Side-chain changes in a nanobody against a bacterial monooxygenase

The target is a bacterial antibiotic biosynthesis monooxygenase: MFVRIYWGKTYPGSWDAIERSYRGLMAIEAPGLLGRLVTRDTNDPENLFTITFWADRQSVDDWEASRAYAETFAAALKPFIVGAQSVSLCEVKLADMAGLVRVAQARAGERPD

The starting nanobody, numbered sequentially rather than by an antibody scheme: EVQLVESGGGLVQPGGSLRLSCAASGYTSNILTMGWYRQAPGKGREFVAAIFSWGETVYADSVKGRFTISRDNSKNTVYLQMNSLRAEDTAVYYCAAVRYYDDSDHYWGQGTQVTVSS

The two are predicted to dock like this:
């Protein structure tokens, strides 16, 4: 399992716009994609992290090379990023996700169809 | 390269209105967004509003319900209608364009001053 961590420095005032742009994209599926988080640093609200979970490395590489990625998720952030940004692709070496799975299952029962 | 020219800034009383215009020229193919950012004295540049190539509009929370962005597709021109202006809206307003498949993050205009004062 792999975790892709994107960090970007955002313009002040952009968070409502970022959430609106991403809300329509959160349902987009990609082969091997297991989940998405869009997060804001509690210590510096101009730090945005998007975190994606992937079954294998090949799925990440295929997604990043796709025109669909370039025209959807990459495009959704570009207006709001000052310029500083980075990507880390991490292999999961150790995991304990039992609590996260319980919370996610409870929230899935609350989502509308 | 994309060139952007803003116009429509000025002095206005609190509660008043202004309409900003931004005309894009040069290499305007593959524009993803055009939008407005502003910078008050002594502060960093902040996001105000943008319009995507597919027509979706997005706004900073501080301007929702007061400002409206629109676009004339035939002229590569965007507008910012600013209503119910407040002293806090005083800034230099910059037009920006973002293109698909471009190394530059933003192409910037030179800015137009908006001053809200009694």
């Amino acid at each position: 399992m792999f975790v892709r961590i994107y960090w970007g420095k955002t313009y002040p005032g952009s968070w409502d716009a970022i959430e609106r742009s991403y809300r329509g994209l959160m349902a987009i599926e990609a082969p091997g994609l297991l989940g998405r988080l869009v997060t804001r640093d509690t210590n510096d609200p101009e730090n945005l992290f998007t975190i994606t979970f992937w079954a294998d490395r090949q799925s990440v590489d295929d997604w990043e090379a796709s025109r669909a990625y370039a025209e959807t998720f990459a495009a959704a952030l570009k207006p709001f990023i000052v310029g500083a940004q980075s990507v880390s692709l991490c292999e999961v070496k150790l995991a304990d996700m039992a609590g996260l799975v319980r919370v996610a299952q409870a929230r899935a029962g609350e989502r509308p169809d | 390269e994309v060139q952007l020219v803003e116009s429509g800034g000025g002095l206005v009383q609190p509660g008043g209105s202004l309409r900003l215009s931004c005309a894009a020229s040069g290499y305007t193919s593959n524009i993803l967004t055009m939008g407005w950012y502003r910078q008050a004295p002594g502060k960093g540049r902040e996001f105000v509003a943008a319009i995507f190539s597919w027509g979706e509009t997005v706004y900073a929370d501080s301007v929702k319900g007061r400002f409206t962005i629109s676009r004339d597709n035939s002229k590569n021109t965007v507008y910012l209608q600013m209503n119910s202006l407040r002293a806090e809206d005083t800034a230099v307003y910059y037009c920006a364009a973002v293109r698909y498949y471009d190394d530059s993050d933003h192409y910037w205009g030179q800015g137009t001053q908006v001053t809200v004062s009694s």

All structures and outcomes here are computed predictions, not measurements.

1. Here V58F in the binder's CDR2 and V98Q in its CDR3 together keep predicted binding about steady. F58 retains valine's contacts with target A17, R20 and F80 and reaches S21, while Q98 adds a hydrogen bond to the backbone of target K78. Losses elsewhere may offset these gains, including the backbone bond between binder F47 and target P12. The starting design remains the baseline, the best design so far.

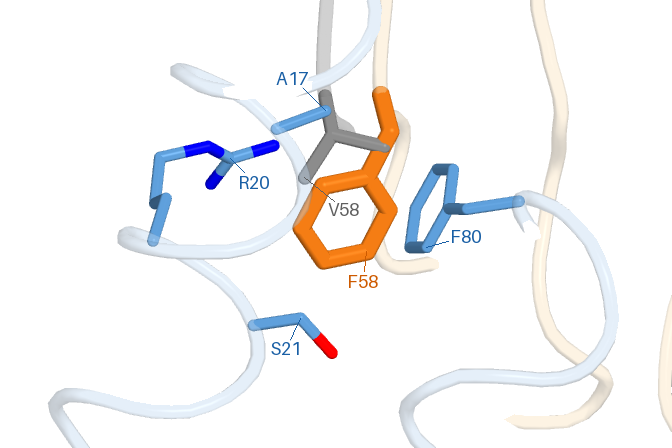
V58F beside target A17, R20, S21 and F80, with the old side chain gray, the new one orange and target residues blue. Throughout, dashed lines are the polar contacts of just the one model drawn; the discussion ignores those that don't recur across predictions.

2. With S104D in CDR3 assessed, the binder is predicted to outperform the baseline. Serine only grazes target K78, aspartate has no stable partner, and binder H106 loses its contact with target Y11, so the contacts do not explain the gain. S104D joins the baseline.

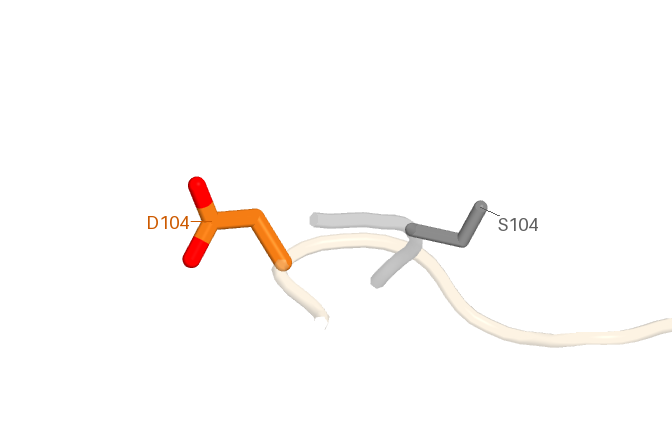
S104D, with no target residue near enough to draw.

3. With D103Y in CDR3, predicted affinity for the target falls. The backbone of D103 hydrogen-bonds to target K78, whereas tyrosine makes no lasting contact. Aspartate may help shape the loop for that bond, or its charge may suit the nearby lysine. D103 stays.

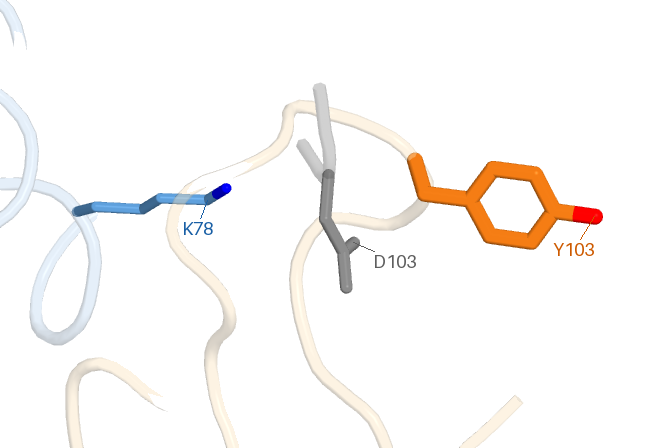
D103Y beside target K78.

4. In terms of predicted binding, T33W in CDR1 makes the binder far inferior to the baseline. Threonine rests against target P79, and with tryptophan the binder can no longer be placed reliably. The site probably lacks room for so large a ring, and T33 is retained.

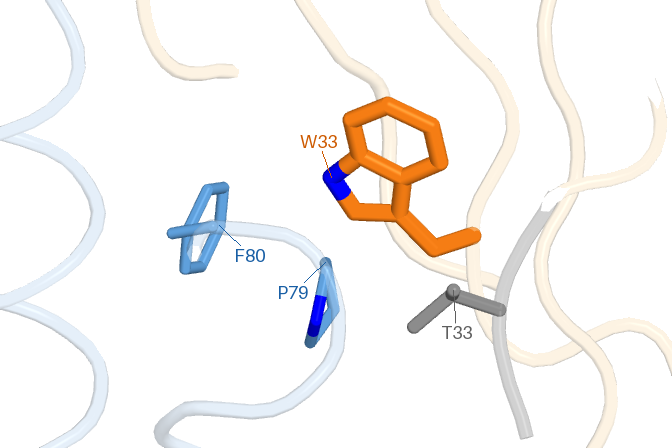
T33W beside target P79 and F80.

5. For T33E in CDR1 with Y59A in CDR2, the computed call is much worse. In the baseline, T33 meets target P79 while Y59 only brushes target D16 and A17; the variant has no dependable binding geometry. A charge against the nonpolar proline ring could be costly, but so could losing the tyrosine. Neither change is kept.

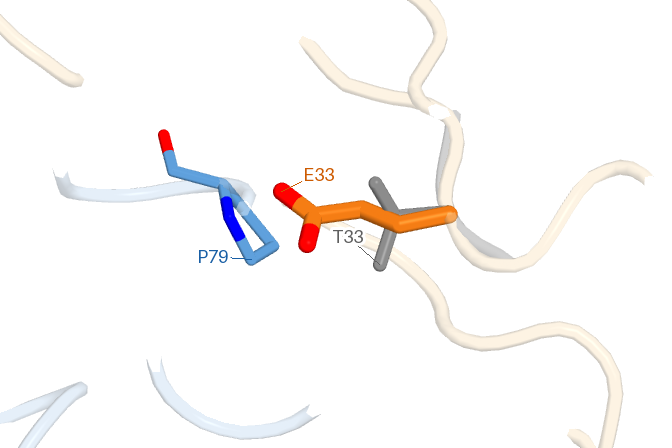
T33E overlaid on the earlier design's pose, beside target P79.

6. Here H106Y in CDR3 sharply lowers predicted binding. Histidine lies against target P79 and hydrogen-bonds to its backbone, while the tyrosine variant's placement is uncertain. Tyrosine can also donate a hydrogen bond, but its longer reach may not fit this geometry. H106 stays.

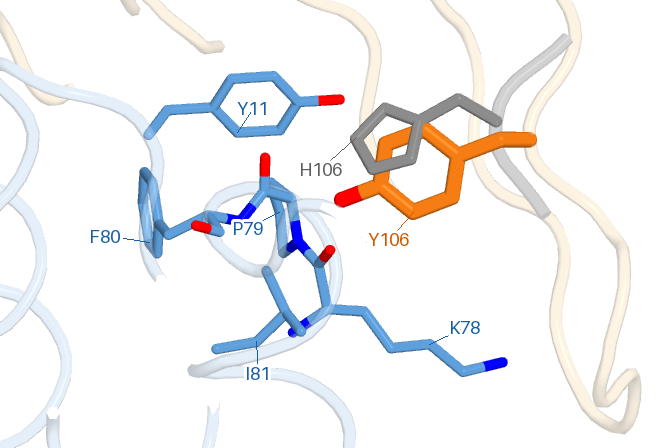
H106Y overlaid on the earlier design's pose, among target Y11, K78, P79, F80 and I81.

7. When V58E in CDR2 is assessed, the binder is predicted to underperform the baseline by a wide margin. Glutamate still touches target A17 and F80 and trades packing against R20 for a salt bridge, while binder K64 loses its bridge to target D16. Partly burying a charge beside nonpolar residues probably costs more than the new ion pair returns. The change is dropped.

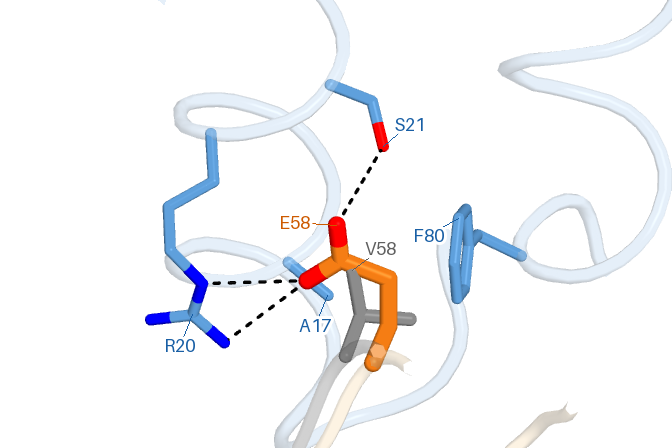
V58E beside target A17, R20, S21 and F80.

8. With F52N in CDR2 and Y100F in CDR3, modelled affinity falls steeply. In the baseline, F52 covers target P79 and F80 and Y100 leans on target E71; the variant yields no trustworthy complex. Losing the aromatic cover is a plausible cause, although neither change is tested alone. Both are discarded.

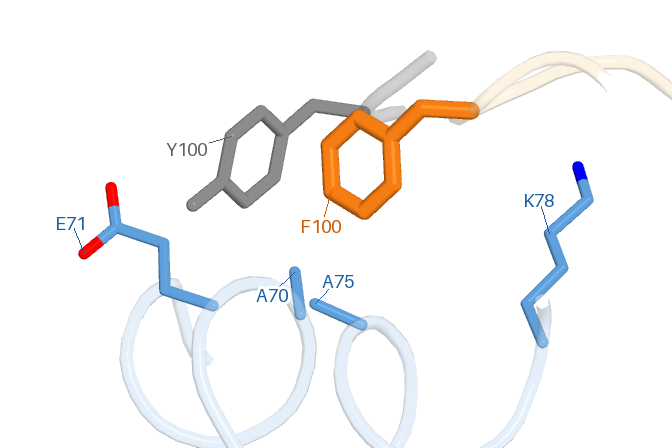
Y100F beside target A70, E71, A75 and K78.

9. In terms of expected binding, T57S in CDR2 leaves the binder on par with the baseline. Both residues merely skim target R20, so threonine's extra methyl group seems to matter little. Binder H106 regains contact with target Y11 without evident benefit, and the baseline stands.

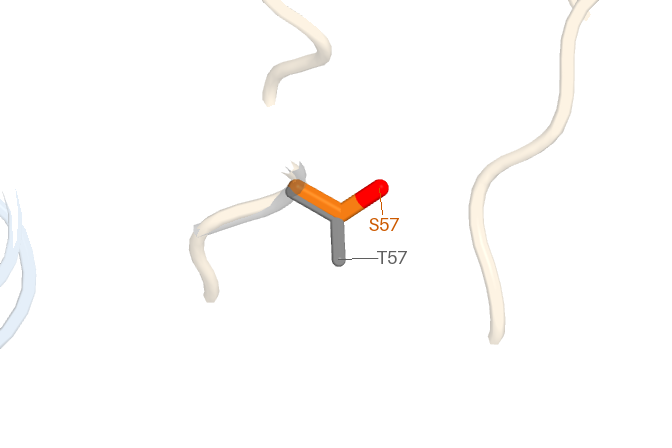
T57S, with no target residue close enough to show.

10. For Y100E in CDR3, the computed call is no real difference. Tyrosine's packing against target E71 gives way to a hydrogen bond from the backbone of E100 to target K78, which also gains a salt bridge with binder D104. The polar gains may balance the lost packing. Y100 stays in the baseline.

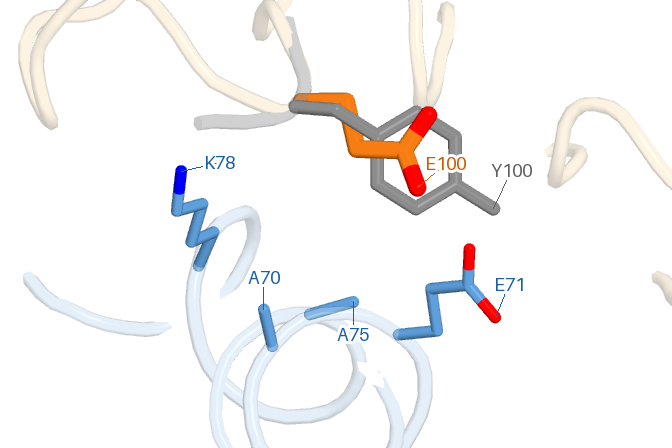
Y100E beside target A70, E71, A75 and K78.

11. Here L32P in CDR1 and E56D in CDR2 lower predicted binding. Proline gives up leucine's contacts with target A75 and K78, and the shorter aspartate loses glutamate's salt bridge to target R20. Binder T33 also leaves target P79, and binder R99 loses its backbone bond to target K78, suggesting that the loops shift. Either change could be responsible, and neither is kept.

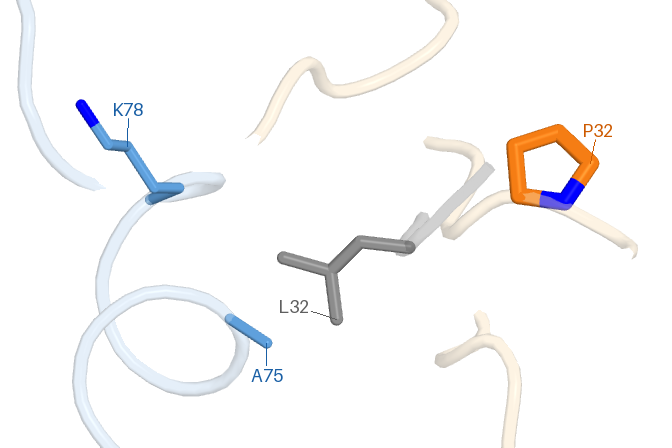
L32P beside target A75 and K78.

12. Assessed with H106E in CDR3, the binder falls far short of the baseline in the prediction. No reliable arrangement emerges to replace histidine's packing and hydrogen bond at target P79. Since tyrosine fares similarly, the site seems to need histidine's particular combination of ring size and donor position. H106 is retained.

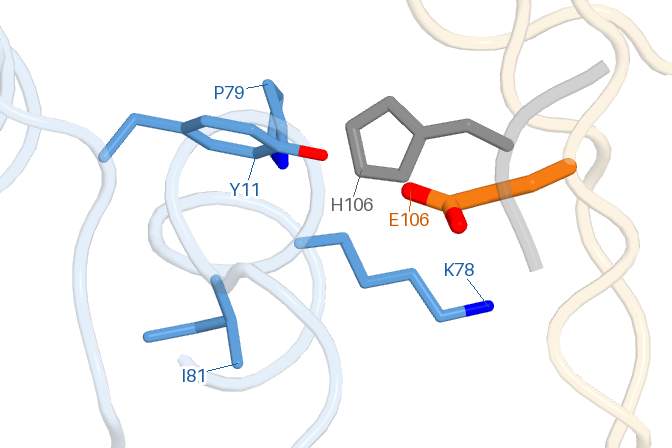
H106E overlaid on the earlier design's pose, among target Y11, K78, P79 and I81.

13. With L32F in CDR1, computed affinity falls. Phenylalanine keeps the contact with target A75 but exchanges K78 for P79, while binder F52 loses its own contact with that proline. The larger ring may displace a useful neighbor, so L32 is the likelier fit and remains in the baseline.

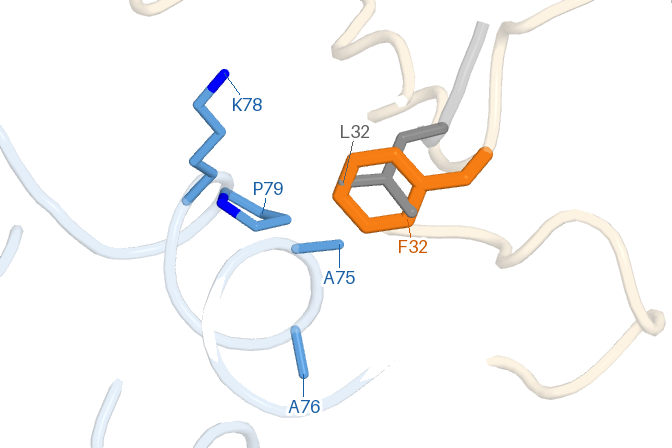
L32F beside target A75, A76, K78 and P79.

14. In terms of predicted binding, Y101K in CDR3 makes the binder inferior to the baseline. Tyrosine sits against target A70, hydrogen-bonds to target E71 and uses its backbone to bond with target K78. Lysine keeps only a glancing contact with K78, whose like charge may repel it. The change is dropped.

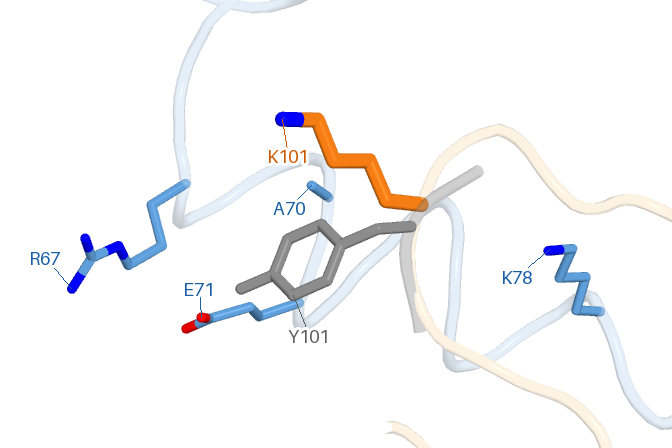
Y101K beside target R67, A70, E71 and K78.

15. For V58A in CDR2, the computed call is worse. Valine spans target A17, R20 and F80, whereas alanine reaches only A17. Together with the phenylalanine and glutamate variants, this suggests a need for a nonpolar side chain at least as large as valine. V58 stays.

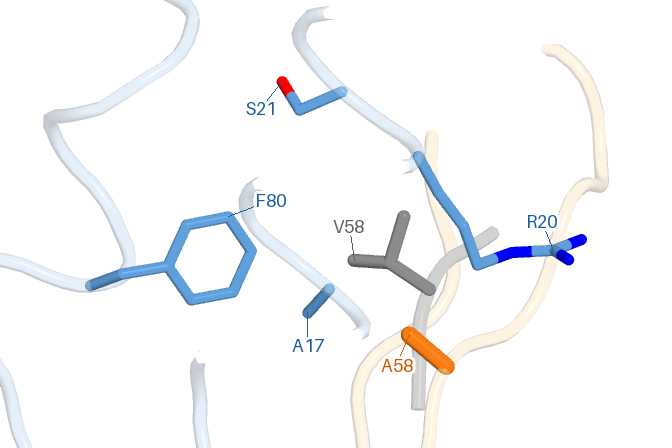
V58A beside target A17, R20, S21 and F80.

16. Here T57E in CDR2 and Y100W in CDR3 raise predicted binding. Tryptophan keeps tyrosine's contact with target E71 and extends to A75, while position 57 still only grazes target R20. Binder Y101 also gains packing against target E71, and binder H106 against target Y11. The broader ring is a plausible contributor, but the trial does not separate the two changes. Both join the baseline.

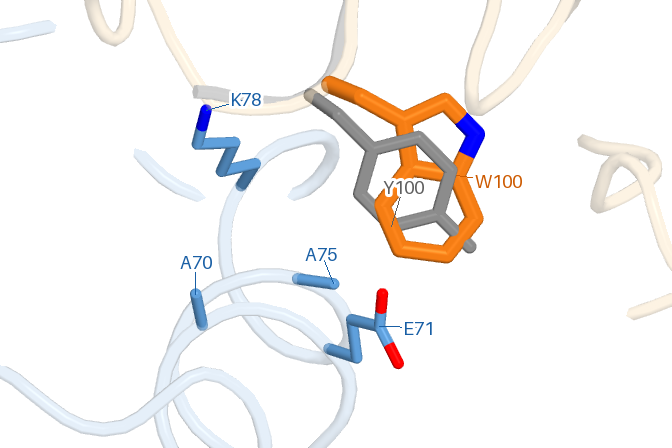
Y100W beside target A70, E71, A75 and K78.

17. When E56L in CDR2 is assessed, the binder is predicted to outperform the baseline. Leucine replaces the salt bridge to target R20 with packing against R20 and S21. Binder F52 now reaches target S21 too, and the backbone of binder E57 hydrogen-bonds to target R20. Arginine has a nonpolar stem as well as a charged tip, and covering it may be worth more than an ion pair that competes with water. E56L is kept.

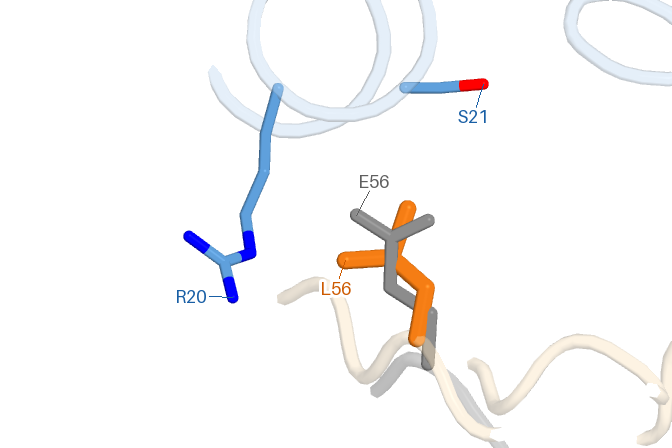
E56L beside target R20 and S21.

The best design carries E56L, T57E, Y100W and S104D, has a confidently modelled interface, and is predicted to bind far better than the start: EVQLVESGGGLVQPGGSLRLSCAASGYTSNILTMGWYRQAPGKGREFVAAIFSWGLEVYADSVKGRFTISRDNSKNTVYLQMNSLRAEDTAVYYCAAVRWYDDDDHYWGQGTQVTVSS

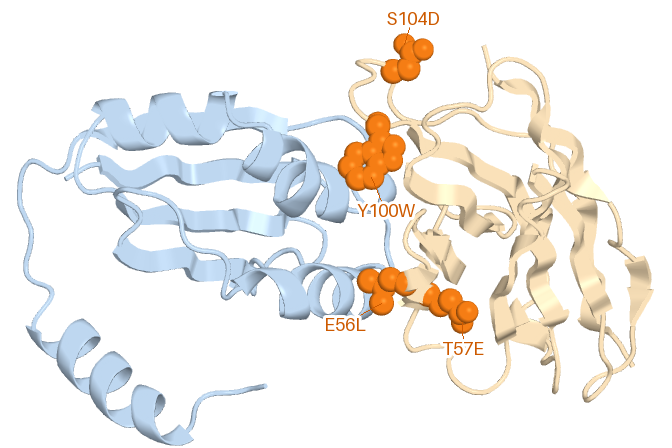
The final complex, with the target pale blue, the binder pale orange and side chains that differ from the start as orange spheres.

The predictions favor a binder that fits closely around target K78, P79 and F80. On the binder, that means a small threonine at 33, histidine at 106, leucine at 32 and probably an aromatic ring at 52, with the CDR3 backbone hydrogen-bonding to target K78. Aspartate is preferred to tyrosine at 103 and to serine at 104, although neither has a steady contact in the final complex. Framework residues Y37, E46, F47 and W108 meet the target loop around Y11 and P12, but no trial changes them.

On the flanking helices, the predictions favor nonpolar and aromatic packing. Binder L56 and a valine or phenylalanine at 58 suit the surface around target A17, R20 and S21. Binder Y101 and W100 suit target A70, E71 and A75, with tryptophan supported only alongside E57. The predictions argue against bulk at binder position 33, a larger ring at 32, a charged or very small side chain at 58, and the tested replacements for Y101 and H106. A new salt bridge alone is no assurance of better predicted binding to this target.